Q: The target is a DUF4411 family protein from Alphaproteobacteria: MKRYCVDMSGLSNPASEDVAPQDIHVSLWMRVHSLIENGDIAVTEEIYEELTHIPAPLGDCIKENKKSLLLEVDDDAWDAATYIEHATRMQDEHQKYIREFNGGGKGTVGLNDISIVALGKTLKLPVVSMEKRKALQSDRKRAIPDICDAENVTHMTFNEFLRAEGITL

The starting design is a 66-residue minibinder: KISRDDREEIRKRFIFKSQRFFLKLIKELFRLMKKVAKKNGKSKKKYERLREILERLERLMERRRQ

Folding the sequences together gives this model.
Amino acid sequence: MKRYCVDMSGLSNPASEDVAPQDIHVSLWMRVHSLIENGDIAVTEEIYEELTHIPAPLGDCIKENKKSLLLEVDDDAWDAATYIEHATRMQDEHQKYIREFNGGGKGTVGLNDISIVALGKTLKLPVVSMEKRKALQSDRKRAIPDICDAENVTHMTFNEFLRAEGITL
Amino acid sequence: KISRDDREEIRKRFIFKSQRFFLKLIKELFRLMKKVAKKNGKSKKKYERLREILERLERLMERRRQ
């Protein structure tokens, strides 16, 4: 049963040298590997493709567990039609913040970000990301947590995700 | 500092990414419509919902071509 939707920043940022590098925080990442292997994490194809670029061992775990991370569109266990509906509607409603629609250089959300929030809304699951809210500082910029707020989707940081899983060091 | 050619290349990449995203959603819709049509349930309601989503996607895609 899926419990979290995870954005690229929700794993790549914490795995970075300055935060919790994989060769130092081994037990932490083994717990995260278990969540991936057990099918507790859902991503979209777009986010999966990004995640495969994370350095080994996490990137290898992701590639080895593609089937556990992705939901097939014709799988009766979830409402794929609702996902497509949300992804379509959100492109329209949030269009002025989507960088692919606005010249790219505006420092705002991407289509991959829309995809993972739409998945979280469909599954009624939190979205894990390390992006920061921008709506209080700008009328023109939004990040994943701002879109989550607008869509009534719970946003979690990596540390909030760890606390929810009872992962302590 | 960014040349005209570089700005045009960046713009082309974003347009291409947008088109790929729309086409993927359309492909997924067609798979679902095929599945609904194949089931003996003959759910007109489910099929019409998928058709409405497809029409909205097509309008959005056309708007982005401008």

Where do they meet?

A: Two binder helices lie across a mostly helical site. The target offers nonpolar side chains at V73, A81, I84, A87 and L111, among many acidic ones, including E45, E46, D74, E85, D92 and E100. All structures and binding outcomes here are computed, not measured.

Q: The best design so far is the reference for each step. What does F21N/R63T do to the starting binder?

A: Predicted binding is greatly reduced, with no reliable placement. F21 in helix 1 sits against target E46, Q91, L111 and S115, while R63 in helix 2 pairs with target D92. The smaller, neutral replacements probably supply neither the packing nor the charge attraction.

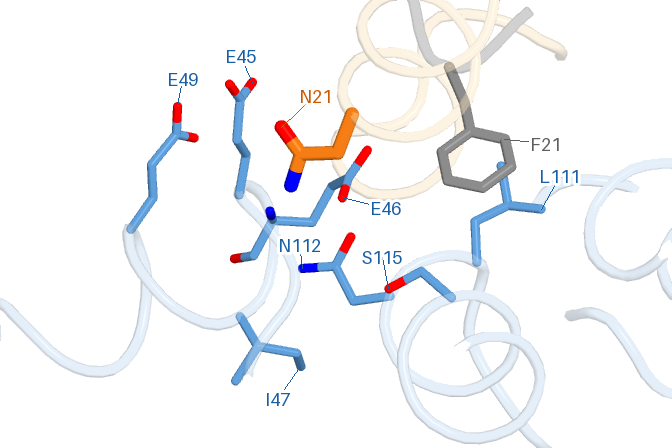
F21N overlaid on the reference pose near target E46, L111 and S115, with the old side chain gray, the new orange and target residues blue. The close-ups each come from a single predicted structure, whose polar contacts are dashed; the text follows the consensus of the predictions, so the two can differ.

Q: What about K39L/L57F?

A: It comes out far behind in the prediction, without a dependable pose. Leucine cannot keep K39's salt bridge to target D76, and phenylalanine may be too bulky where L57 meets target T88.

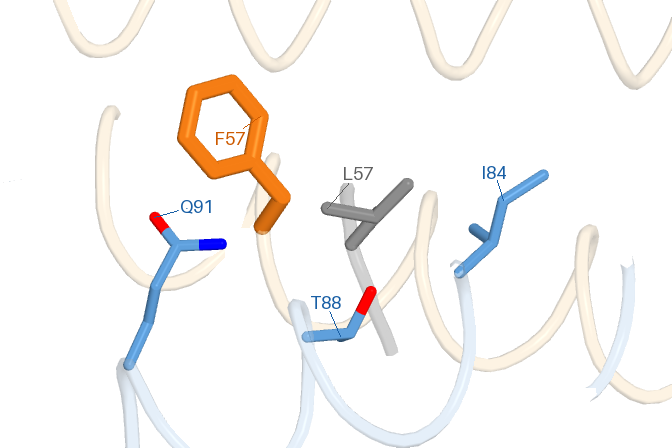
L57F on the reference pose, beside target I84, T88 and Q91.

Q: And L57F with another partner, F22I/L57F?

A: This is expected to reduce affinity sharply. F57 still meets target T88, but position 22 trades packing against target Q91 for a graze of I84 and A87. The binder shifts, and its K17 loses target E100 and N112. L57F looks suspect, though neither step isolates it.

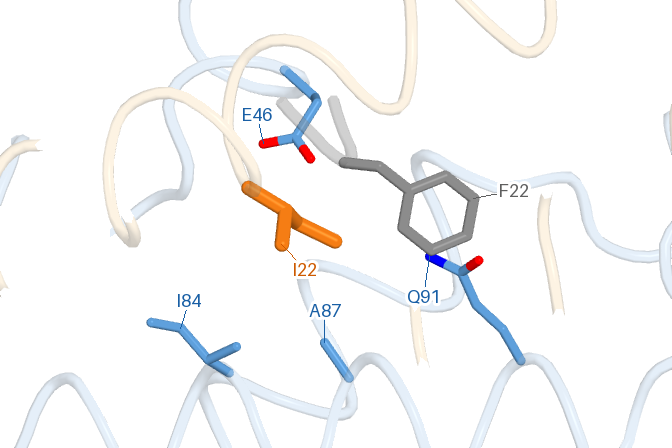
F22I near target I84, A87 and Q91, with the old binder overlaid on the new pose.

Q: How does I53M/L57E fare?

A: Predicted binding falls steeply, and no convincing complex emerges. I53 rests on target I84 and E85, and L57 on target T88. Glutamate may be poorly tolerated in that packed stretch of an already acidic surface, though methionine could contribute.

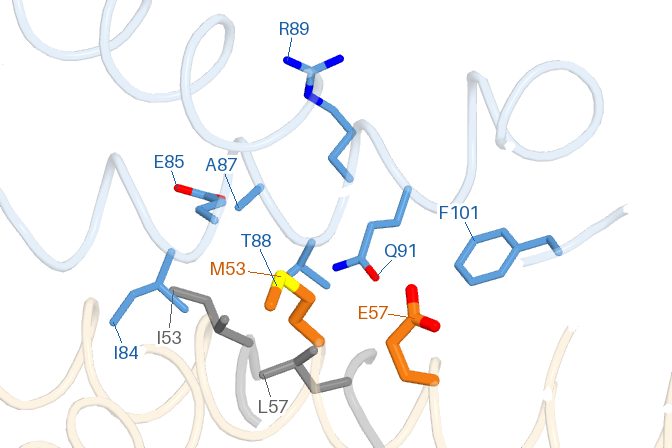
I53M/L57E on the reference pose, facing target I84, E85 and T88.

Q: What happens with L25E/L32V/K39R/L60V?

A: A large loss of affinity is expected, and the pose is uncertain. L25 covers target A87, L32 covers target V73, A80 and A81, and L60 meets target T88 and D92. Charging one leucine site and shortening two plausibly undermines this packing, even if R39 could still pair with target D76.

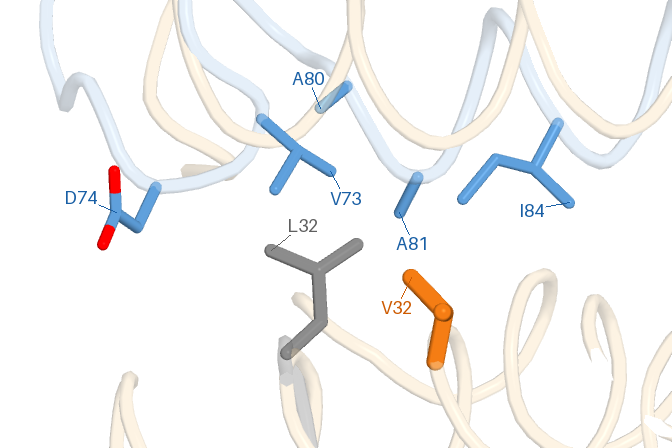
L32V on the reference pose, near target V73, A80 and A81.

Q: What does F21Y/R56M give?

A: Much reduced predicted binding, with no trustworthy placement. Tyrosine adds a hydroxyl where F21 fits against target L111 and S115. Methionine gives up R56's salt bridge to target D92 and may disturb its packing against T88 and R89. Either could be responsible.

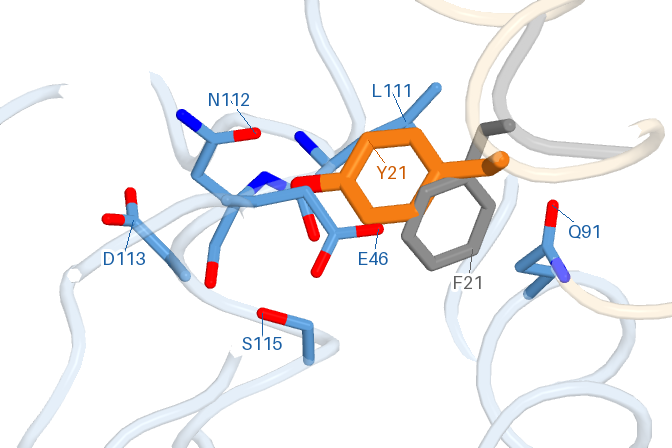
F21Y on the reference pose, among target E46, Q91, L111 and S115.

Q: And F14M/R31F?

A: Predicted binding is improved, and this becomes the reference. Position 14 goes from touching target R99, E100 and G103 to touching E100 and G104. Position 31 loses salt bridges to target E72 and D74, instead laying a ring against V73 and D74. Flexible methionine may suit its loop, or phenylalanine may cover the valine better. Some contacts disappear elsewhere, including binder K35's bridge to target D76, so contacts alone do not explain the gain.

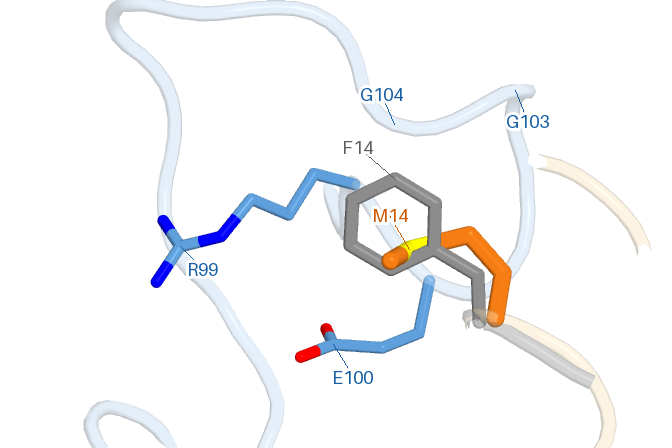
F14M beside target R99, E100, G103 and G104.

Q: What does E28R/L60I do from there?

A: Predicted binding is essentially unchanged, so the reference stays. R28 keeps the contact with target V73, adds I84 and forms a salt bridge to E45. I60 touches target D92 as leucine does. Binder R64 gains hydrogen bonds to target Q91, while F21 loses target E46 and S115, so gains and losses may cancel.

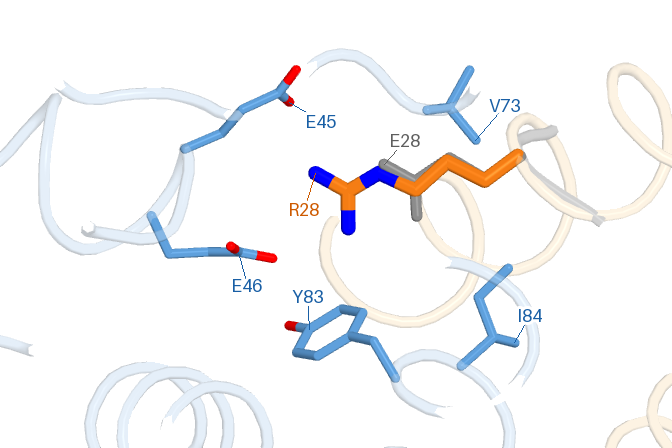
E28R with target E45, V73 and I84.

Q: What about the wider set K17R/K24R/E28R/L60I?

A: It comes out ahead in the prediction, and all four substitutions carry forward. Where K24 bridges only to target E46, R24 bridges to E45, E46 and E49, and R28 also pairs with target E45. R17 adds a salt bridge to target E100 despite the like charge of nearby R99, and I60 stays against target D92. The previous step points to K17R, K24R or both as the difference. Arginine's broad charged group probably suits the clustered carboxylates.

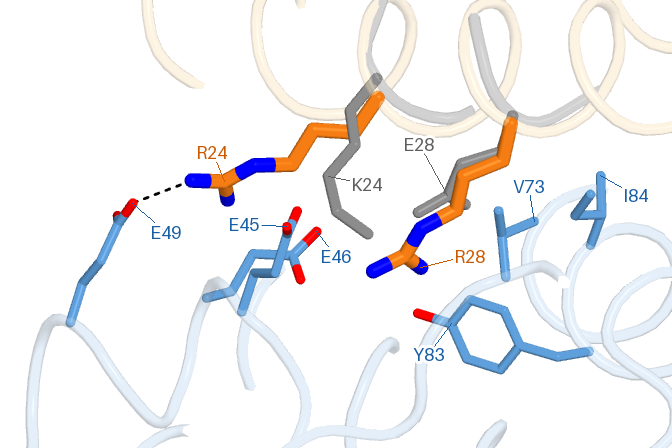
K24R/E28R facing target E45, E46, E49 and V73.

Q: How does F22K/L50Y/I53Y/R64M compare with that reference?

A: Predicted binding is far weaker, and the binder has no clear position. Lysine puts a charge where F22 lies against target Q91 and F101, and methionine cannot make R64's polar bonds to target Q91 and D92. The tyrosines may crowd helix 2, where L50 skims target A81 and I53 meets target E85.

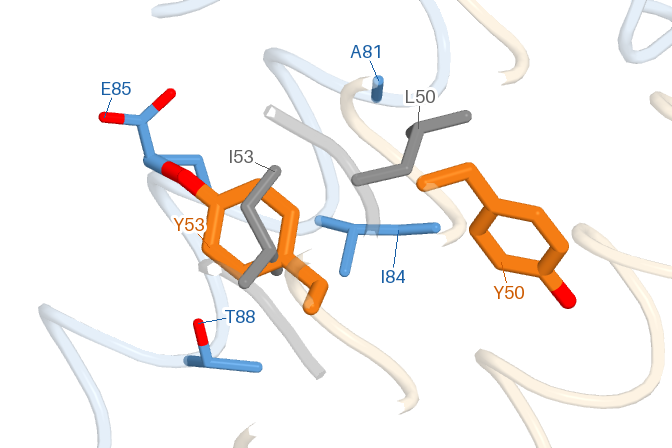
L50Y/I53Y near target A81, I84, E85 and T88.

Q: And R17Y/R20H/R24L/L50A?

A: That is expected to reduce affinity greatly, and it yields no reliable complex. The three arginines pair with target E100 and the cluster of E45, E46 and E49. Losing them seems a likelier cause than trimming L50, which only brushes target A81.

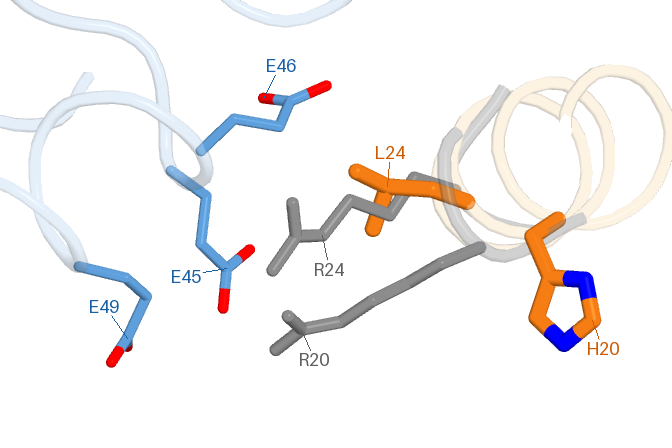
R20H/R24L opposite target E45, E46 and E49.

Q: What comes of R20K/K35R?

A: It comes out about level in the prediction and is not kept. Position 20 still pairs with target E49, and position 35 with target D74. Either positive side chain appears to serve.

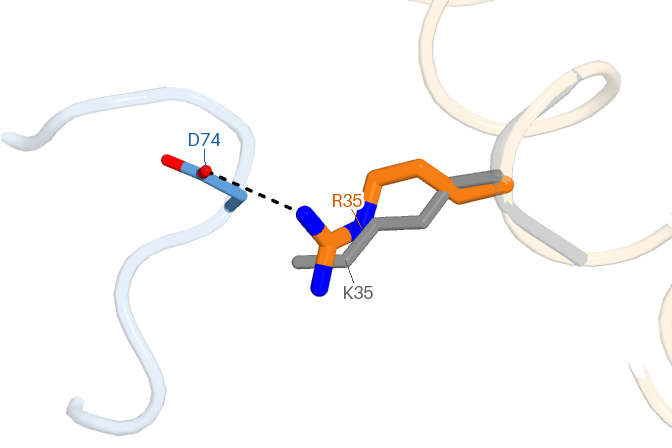
K35R beside target D74.

Q: What about F21R/R24W/L25S/R64E?

A: Predicted binding is reduced, and the binder sits differently. Position 21 leaves target Q91 and L111 for E46, W24 has no stable contact in place of R24's salt bridges, and position 25 leaves target I84 and A87. E64 still touches target F101 but lacks the bonds to Q91 and D92. Packing and charge matching probably both suffer.

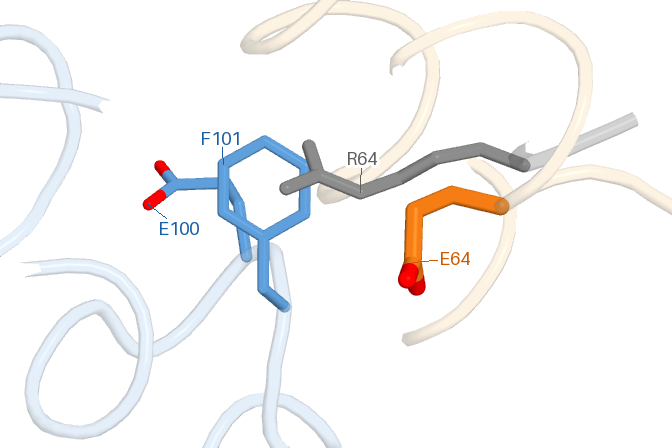
R64E near target E100 and F101, with the old binder overlaid on the new pose.

Q: How does L29I/E58L do?

A: It lands far behind in the prediction. The pose shifts, position 29 moves from target I84 to V73, and binder M14 loses target E100 and G104. Position 58 has no lasting target contact either way. Isoleucine's branching near the backbone may upset the fit, but an indirect effect of E58L is possible.

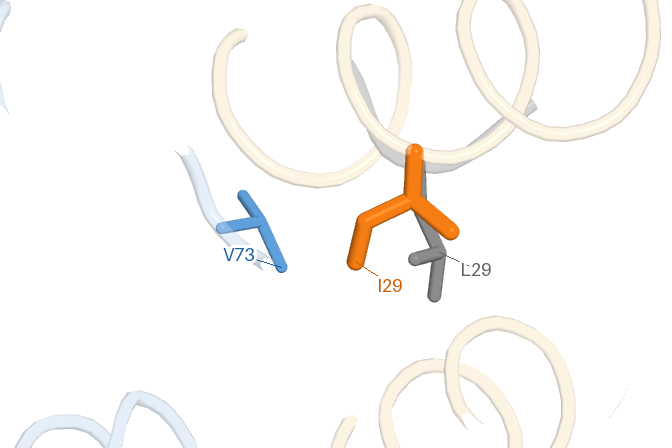
L29I beside target V73, with the old binder overlaid on the new pose.

Q: And R24K/K35E/I53V/R63W?

A: Expected affinity drops heavily, leaving no credible pose. Lysine may reach less of R24's acidic cluster, E35 would face the like charge of target D74, valine offers less to target E85, and tryptophan cannot form R63's salt bridge to target D92. Their shares cannot be separated.

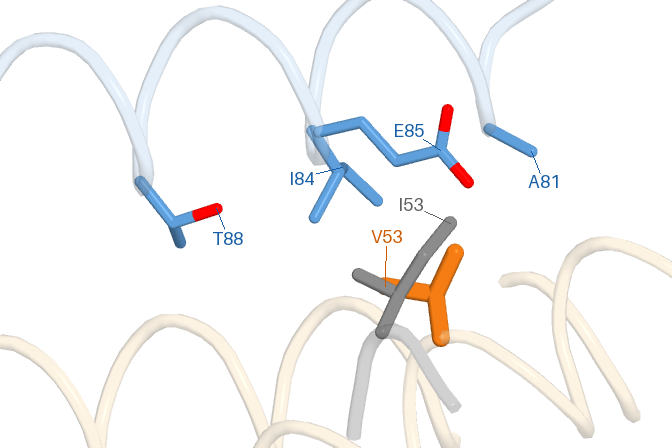
I53V near target A81, I84, E85 and T88.

Q: What does K34R/E52R change?

A: Predicted binding is about the same, and the reference stands. Neither position holds a steady target contact before or after, so adding positive charge there seems to offer little.

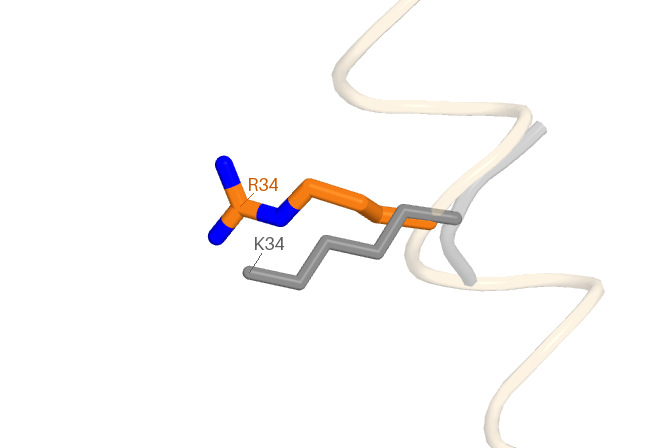
K34R, with no target residue close enough to draw.

Q: What happens with S18T/L25A/L29K/L57I?

A: Predicted binding is strongly reduced, in a different pose. L25 and L29 both cover target I84 in the reference. Now A25 makes no stable contact, and K29 pairs with target E72 and D74. Position 18 goes from glancing contacts to a hydrogen bond with target Q91, and position 57 moves from target T88 to A81 and I84. The new polar bonds apparently cannot replace the leucine packing.

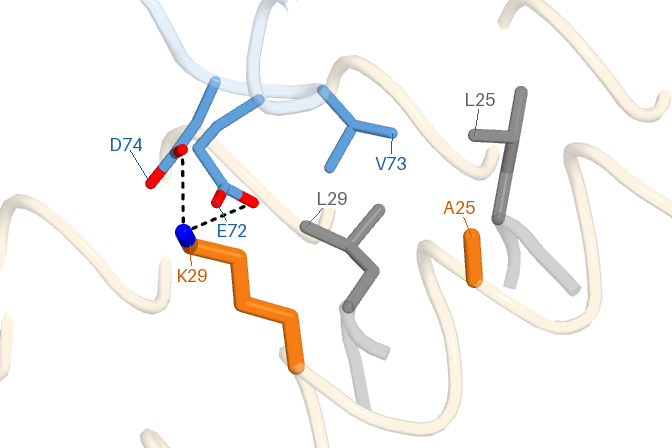
L25A/L29K near target E72, V73 and D74, with the old binder overlaid on the new pose.

Q: Which design is best overall?

A: The one carrying F14M/K17R/K24R/E28R/R31F/L60I, far ahead of the start in the prediction: KISRDDREEIRKRMIFRSQRFFLRLIKRLFFLMKKVAKKNGKSKKKYERLREILERLERIMERRRQ

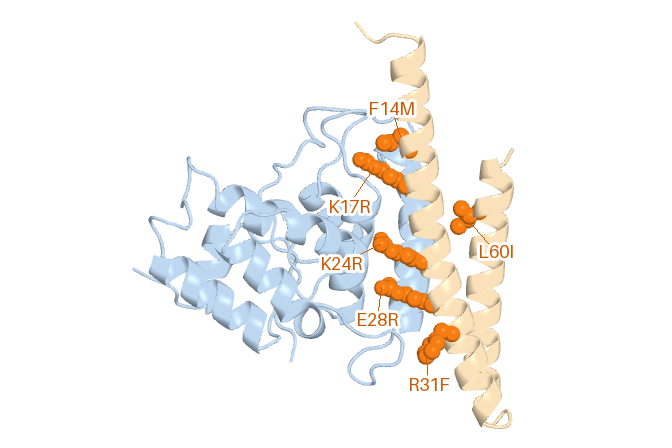
The final complex, with the target pale blue, the binder pale orange and side chains changed from the start as orange spheres.

Q: So what does this target want from a binder?

A: The predictions favor a nonpolar center bordered by well-placed positive charges. In the center, binder F21 and F22 cover target Q91, L111 and F101, while L25, L29 and L32 cover the patch around target V73, I84 and A87. Binder I53, L57 and I60 follow the target helix from E85 to D92. Binder M14 and F31, favored as a pair, reach the flanking loops.

Around these, the predictions favor arginines at binder 17 and 24, facing target E100 and the E45, E46 and E49 cluster. Binder R28 joins that cluster without a clear benefit of its own, and lysine or arginine serves at 20 and 35. On helix 2, R49 pairs with target D79 and E85, and R63 and R64 with target D92.

They disfavor sets of substitutions that put charged or polar groups in the center, resize or reshape its side chains, or strip the arginines facing the acidic cluster and target D92. Because every step changes several residues, these patterns are firmer than any verdict on a single position.